# Editing a minibinder against a DUF4279 protein

The target is a DUF4279 domain-containing protein from Gammaproteobacteria, possibly one domain of a longer chain. Its site consists mainly of two strands, one running to the C-terminus, with a neighbouring helix and loop.

Target: MARRTIIQIALRVCVITEREGKRGQNLIISFQIKHPKENLEAAAKKLATSPFRIWGVGCQRQTPKGKKLDGVYNYSYCCLRLENKEELCGSDLIAELLDALESDRKYWSDLVLSGGGFSLVVFSEKNKSSYVEEFDWQLLDRLSNLRISLGFDV

Starting minibinder, 66 residues: QTRTVTIPPKNKGKKRRRFVIDVSKYAKGGVILRVRVEYNPDLEEDEDEEDEEESAAAATLTVTVQ

In silico complex, binder last:
């Protein structure tokens, strides 16, 4: 069964107009990792997902389409978009991510201790799509323990 | 307890604004955070001259602590 996925190997932001989003949610939840010194390829592999966007500190800056820009990146970055294989709510998708992170807590904690930072960012894929999400205290505690910030791009 | 953040009309770059929640403040027993984002469709298209008296918000982000 071919699953609908927005995961692409190309380092593209969101020219993914073909994610038909027929679930009515139109939400994107991305897990973002920044690190001043470490390469994030291993982190992406641990989560068994092709990153939506990834670059390494010291590498040539370029657009998502590969056009060179002046200078080099001053930090490593990895953006993973959470796959919604079912019609899960946002908090259930986040819980799946947290399960994966918690299965190797030392690895992620070491990234934070060496200067890394984690963000979960929620936004509507299409402009003007209003939404409501709920987060219980247990989910919030798991985020806090892993030092994951929760943001909403409006 | 309810906290509402009003998000002004988009600047010229059409850049999204990020509202970050300090989750550690709410990781206590029984709390449920409810985050509601509502867009004002009447404001998203207008970006120029007639915006002088613009006081209406382009979007509203409401955080309710239950």
């Amino acid at each position: 069964m071919a699953r609908r996925t927005i995961i692409q190997i190309a380092l593209r932001v969101c020219v993914i107009t073909e994610r038909e989003g027929k679930r009515g949610q139109n939400l994107i939840i991305s897990f973002q990792i920044k690190h001043p010194k470490e390469n994030l390829e291993a982190a992406a592999k641990k989560l068994a997902t092709s990153p939506f966007r990834i670059w390494g500190v010291g590498c040539q800056r370029q657009t998502p389409k590969g056009k060179k820009l002046d200078g080099v990146y001053n930090y490593s970055y990895c953006c993973l978009r959470l796959e919604n294989k079912e019609e899960l709510c946002g908090s259930d998708l986040i819980a799946e991510l947290l399960d994966a992170l918690e299965s190797d807590r030392k690895y992620w904690s070491d990234l934070v201790l060496s200067g890394g930072g984690f963000s979960l960012v929620v936004f509507s894929e299409k402009n003007k799509s209003s939404y409501v999400e709920e987060f219980d205290w247990q989910l919030l505690d798991r985020l806090s323990n892993l030092r994951i910030s929760l943001g909403f791009d409006v | 307890q309810t906290r509402t953040v009003t998000i002004p009309p988009k600047n010229k770059g059409k850049k999204r604004r990020r509202f970050v929640i300090d989750v550690s403040k709410y990781a206590k027993g029984g709390v449920i955070l409810r985050v509601r984002v509502e867009y004002n469709p009447d404001l998203e298209e207008d970006e120029d001259e007639e915006d002088e008296e613009e006081s209406a918000a382009a979007a509203t982000l409401t955080v309710t602590v239950q």

All structures and outcomes here are computed predictions, with nothing measured. Each mutant is built from and compared with the working design, the best so far.

## R18->D + F19->M + E45->A

This mutant scores far below the working design and has no reliable pose. In the binder's second strand, R18 forms a salt bridge with target D153 and F19 pairs with the backbone of target F152; loop residue E45 has no steady contact. Aspartate could turn that attraction into repulsion, although its effect is not isolated.

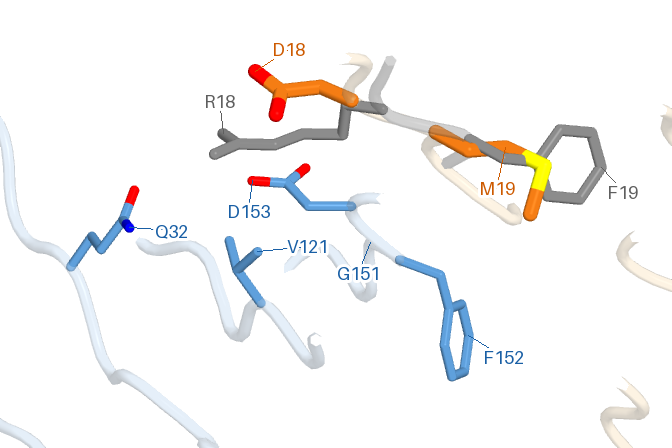
R18->D + F19->M on the earlier pose near target F152 and D153, with old side chains gray, new ones orange and target residues blue. These views use one predicted model apiece and draw its polar contacts as dashes; the description keeps to bonds found in a majority of the models.

## R17->K + F19->N + A27->E

These edits are predicted to be strongly deleterious, leaving the binder's placement uncertain. Strand residues R17 and F19 originally hydrogen-bond through their backbones to target V154 and F152. Loop residue A27 sits against target L140 and D141, where glutamate would meet a hydrophobic group and a like charge.

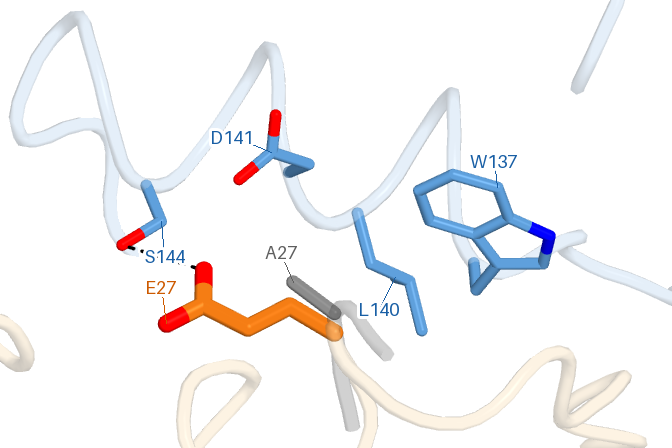
A27->E beside target L140 and D141.

## R16->V + Y26->W + E44->R

Predicted affinity is much lower, and no dependable complex emerges. Among these loop residues, R16 hydrogen-bonds to the backbone of target S124, Y26 grazes target W137 and L140, and E44 forms a salt bridge with target K128. Valine cannot supply that side-chain bond, and arginine could repel the lysine.

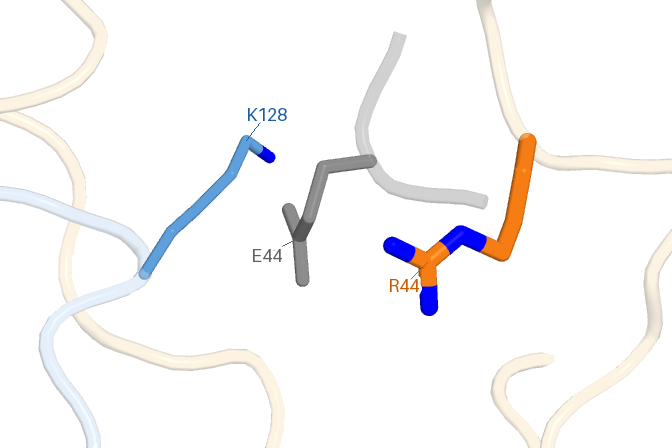
E44->R on the earlier pose, beside target K128.

## R16->K + V37->Y + A59->L

The combination is predicted to be neutral and is not kept. K16 still touches target V154 but loses arginine's other contacts. In the third strand, Y37 preserves pairing with target Y131 and adds hydrogen bonds to the backbone of target V122 and D153. Helix residue L59 reaches target F152 and V154 more fully than alanine. Gains and losses may cancel.

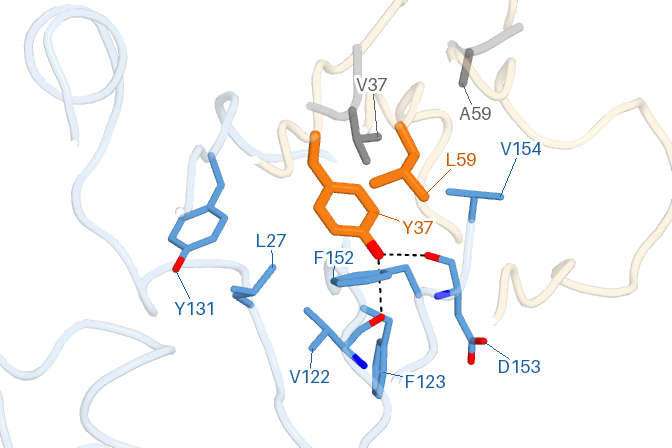
V37->Y + A59->L near target Y131, F152 and V154.

## K10->N + R17->G + Y39->D

This set is predicted to be very harmful, with no trustworthy pose. Loop residue K10 only brushes target N127, but R17 pairs with target V154, and Y39, just beyond the third strand, lies against target K128, S129 and V154. Glycine could loosen the strand, while aspartate gives up the ring's broad surface.

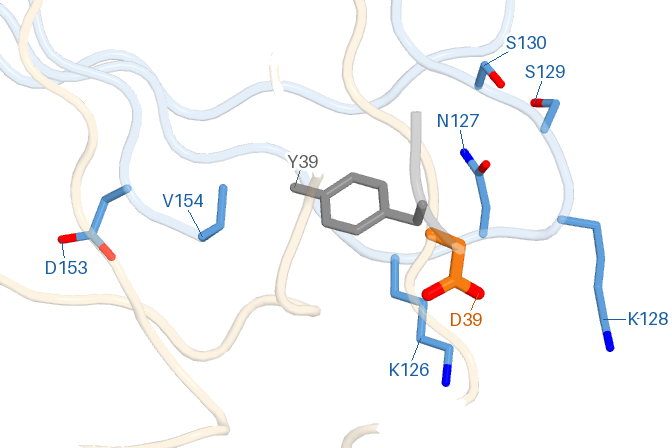
Y39->D near target K128, S129 and V154.

## R16->E + V20->I + L33->F

The mutant scores far below the working design and cannot be placed reliably. Glutamate reverses the charge of R16, which lies against acidic target D153. In the third strand, L33 touches target L140, where phenylalanine might crowd the fit. Second-strand V20 only skims target S149 to G151.

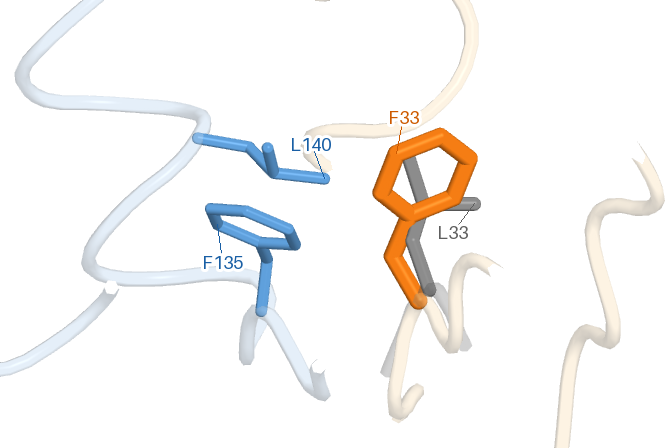
L33->F beside target F135 and L140.

## T2->S + V20->W + E49->D

These edits are predicted to be beneficial, and all three enter the working design. Where valine made glancing contact, W20 spreads across target S119, S149, L150 and G151. Small serines and glycine plausibly leave room for its flat ring. Binder loop positions 2 and 49 have no steady contact before or after, making tryptophan the likely, though unproven, contributor.

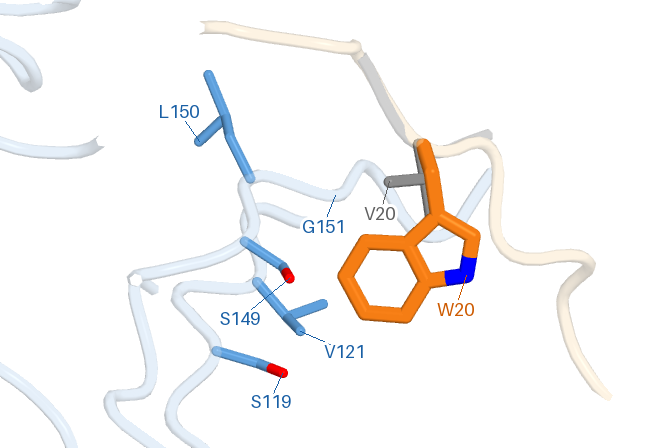
V20->W over target S119, S149, L150 and G151.

## A27->E + L33->R + V35->Y

Predicted affinity falls sharply, and the pose becomes unreliable. Binder A27 and L33 originally meet target L140, while third-strand V35 fits against target F135 and F152. Introducing charges and a bulky ring probably disrupts this hydrophobic patch.

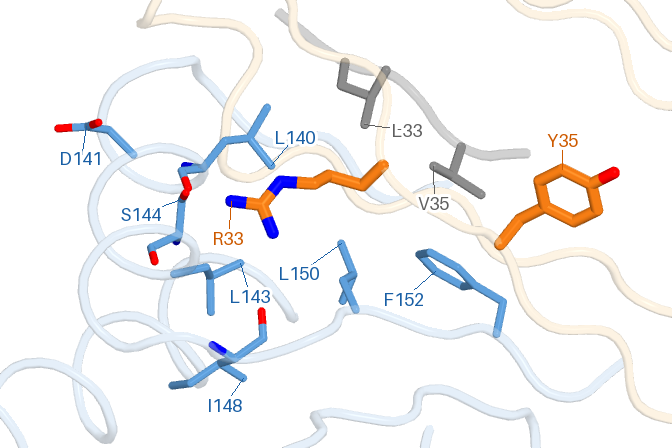
V35->Y + L33->R on the earlier pose, near target L140, L150 and F152.

## P9->L + S24->A + E38->D

Predicted affinity is higher, so the working design takes all three edits. In the first strand, P9 had no steady contact, whereas L9 reaches hydrophobic target F152 and V154. Loop residues A24 and D38 remain peripheral, near target S144 and S130 respectively.

The pose also shifts. Binder N11 and R16 gain hydrogen bonds to the backbone of target V154 and D153 respectively, while binder I7 leaves target V154 and R16 loses some packing. The benefit may come from this whole rearrangement.

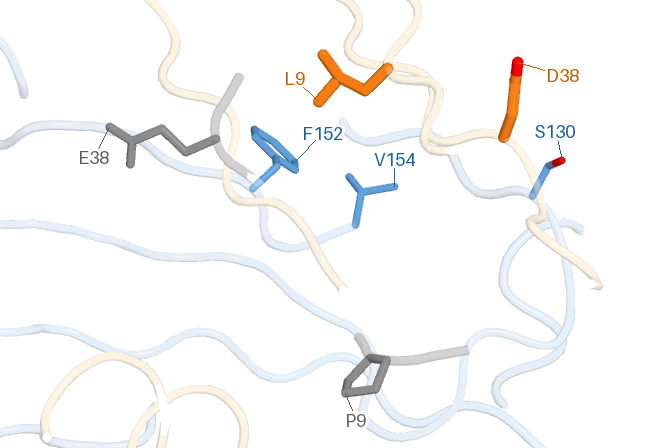
P9->L + E38->D near target S130, F152 and V154, with the old binder laid onto the new pose.

## R36->M + Y39->L + E53->I

This mutant scores level with the working design and is set aside. Third-strand M36 touches target V132 as arginine did, suggesting that a long aliphatic stem suffices. L39 exchanges tyrosine's contacts with target N127, K128 and S130 for target Y131 and V154. Helix residue I53 newly reaches target R61, without net benefit.

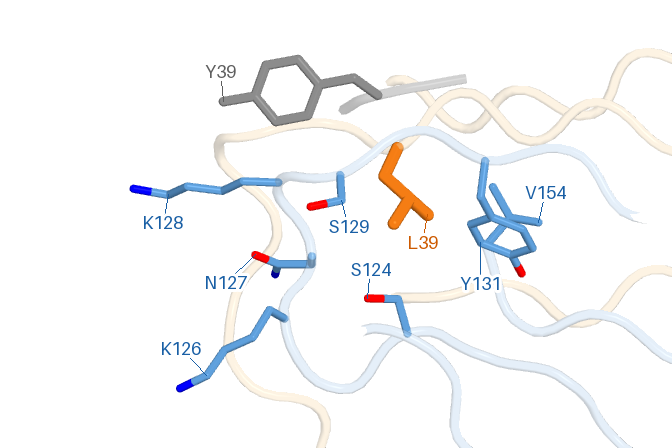
Y39->L near target S129, Y131 and V154.

## A24->R + E53->V + E54->R

The edits are predicted to be harmless but bring no advantage, so none is kept. Binder position 24 still just grazes target S144. In the binder's helix, V53 gains contact with target T63 and L69, while position 54 stays disengaged. These outlying contacts seem to matter little.

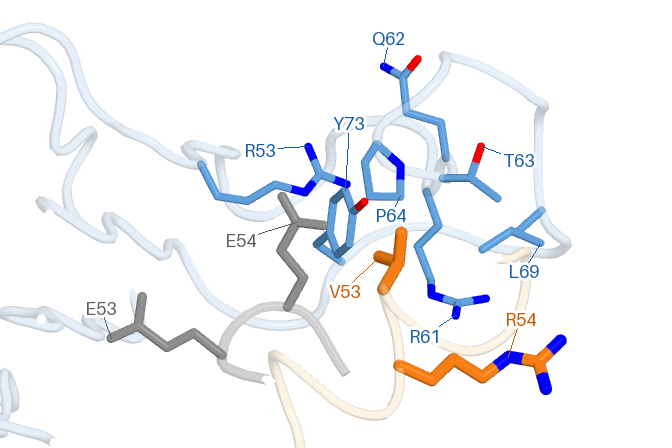
E53->V + E54->R near target T63 and L69, with the old binder laid onto the new pose.

## K15->E + V35->I + E53->R

This combination is predicted to be deleterious. Local contacts do not explain why: I35 retains valine's contacts with target F135 and F152, loop position 15 still skims target V154, and position 53 stays disengaged. However, the pose shifts, separating binder L9 from target F152 and binder N11 from target V154. Binder R16 also approaches the like-charged target K126.

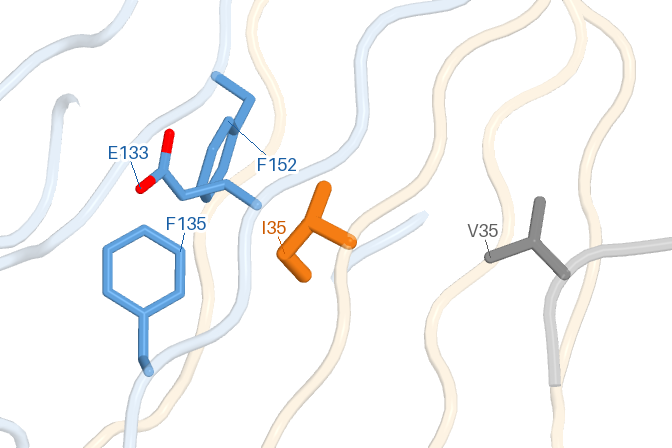
V35->I near target F135 and F152, with the old binder laid onto the new pose.

## R17->K + V23->P + A24->S

Predicted affinity is essentially unchanged, and the working design stays. K17 keeps the backbone bond to target V154, which needs no particular side chain. In the loop, P23 retains valine's contacts with target L140 and L143 but loses target S144 and L150, and S24 remains peripheral. Binder I21 also loses side-chain contact with target L150, apparently at little cost.

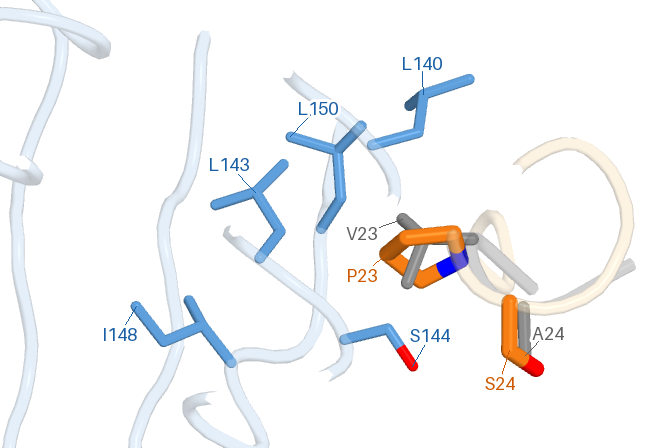
V23->P + A24->S near target L140, L143 and S144.

## L9->F + Y26->H + G30->R

The mutant scores below the working design. F9 keeps leucine's contact with target V154 but loses target F152, and the shifted pose pulls binder N11 off target V154. The rigid ring may fit less well. In the binder's loop, H26 stays marginal and R30 gains contact with target W137, evidently without compensating.

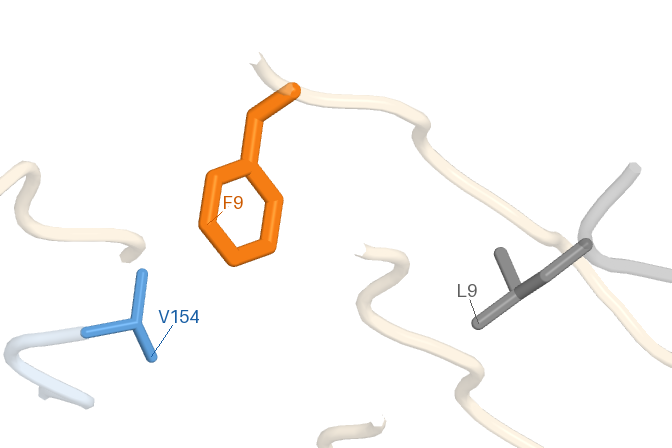
L9->F beside target V154, with the old binder laid onto the new pose.

## L33->I + V35->L + Y39->E

These edits are predicted to be severely harmful. The pose shifts, and binder positions 33 and 35 lose their backbone pairing with target F135 and E133, along with their hydrophobic contacts. I33 merely brushes target Q8 and I9, while L35 and E39 have no steady partner. Side-chain shape may matter even among hydrophobic residues, but the new charge at 39 could also be responsible.

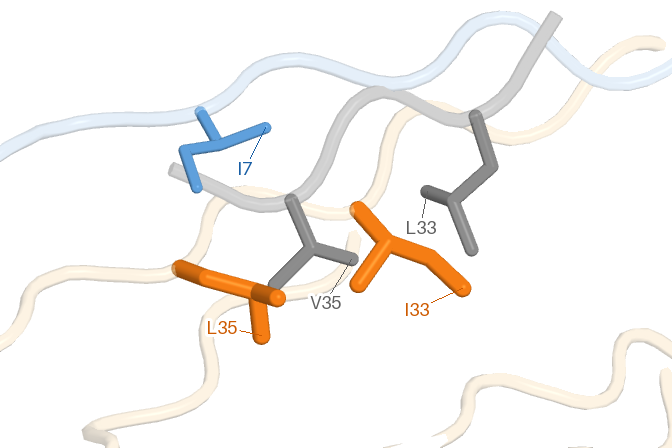
V35->L + L33->I with target I7, the old binder laid onto the new pose.

## I21->A + V31->R + L33->Q

Predicted affinity is far lower, with no credible pose. Second-strand I21 normally fits against target L150 and F152, V31 pairs with the backbone of target W137, and L33 meets target L140. Shrinking one side chain and making the others polar probably weakens the hydrophobic support for both binder strands.

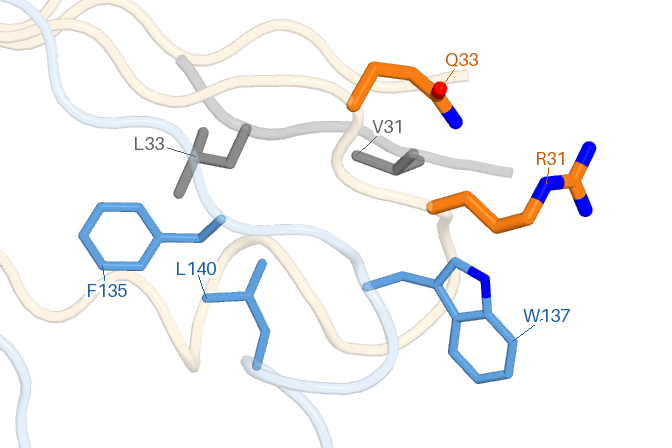
L33->Q + V31->R on the earlier pose, near target F135, W137 and L140.

## R16->I + F19->S + K28->Y

This mutant is predicted to be strongly deleterious. I16 touches target D153 and V154 but lacks arginine's hydrogen bonds to the backbone of target S124, E125 and D153. S19 keeps its pairing with target F152 yet loses phenylalanine's contact with target V154. Loop position 28 still only grazes target W137. As the pose shifts, binder L9, N11 and I21 also lose contacts, so several losses probably add up.

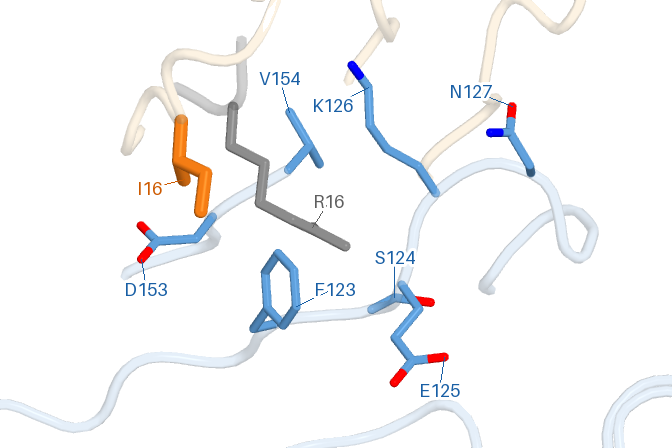
R16->I near target S124, E125, D153 and V154.

## What this target wants from a binder

The best design carries T2->S + V20->W + E49->D and P9->L + S24->A + E38->D. It scores far above the start and has a confidently predicted interface.

Final design: QSRTVTIPLKNKGKKRRRFWIDVAKYAKGGVILRVRVDYNPDLEEDEDDEDEEESAAAATLTVTVQ

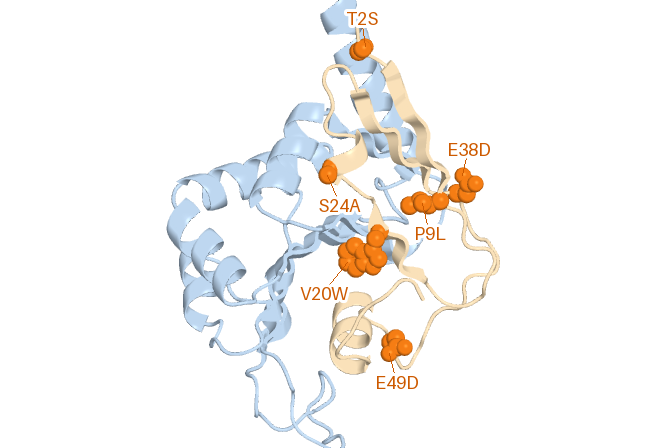
The final complex, with the target pale blue, the binder pale orange and side chains that differ from the start as orange spheres.

The predictions favor two paired strand edges: binder 17, 19 and 21 along target V154, F152 and L150, and binder 31, 33, 35 and 37 along target W137, F135, E133 and Y131. Hydrophobic side chains support them, notably binder F19, I21, L33 and V35, with a small A27 beside target L140. A broad aromatic at binder 20 covers target S149 to G151, and leucine at 9 reaches target F152 and V154.

Around this core, the models favor a long, basic residue at binder 16 and retain the salt bridges from binder R18 to target D153 and binder R34 to target E134. Binder positions 17, 23, 24, 36, 37 and 54 tolerate the replacements seen in neutral mutants.

The predictions argue against polar or reshaped residues at binder 33, bulk at 35, acids at 16, 18, 27 or 39, and loss of the ring at 19. Because edits always come in groups, these preferences remain inferences about each position.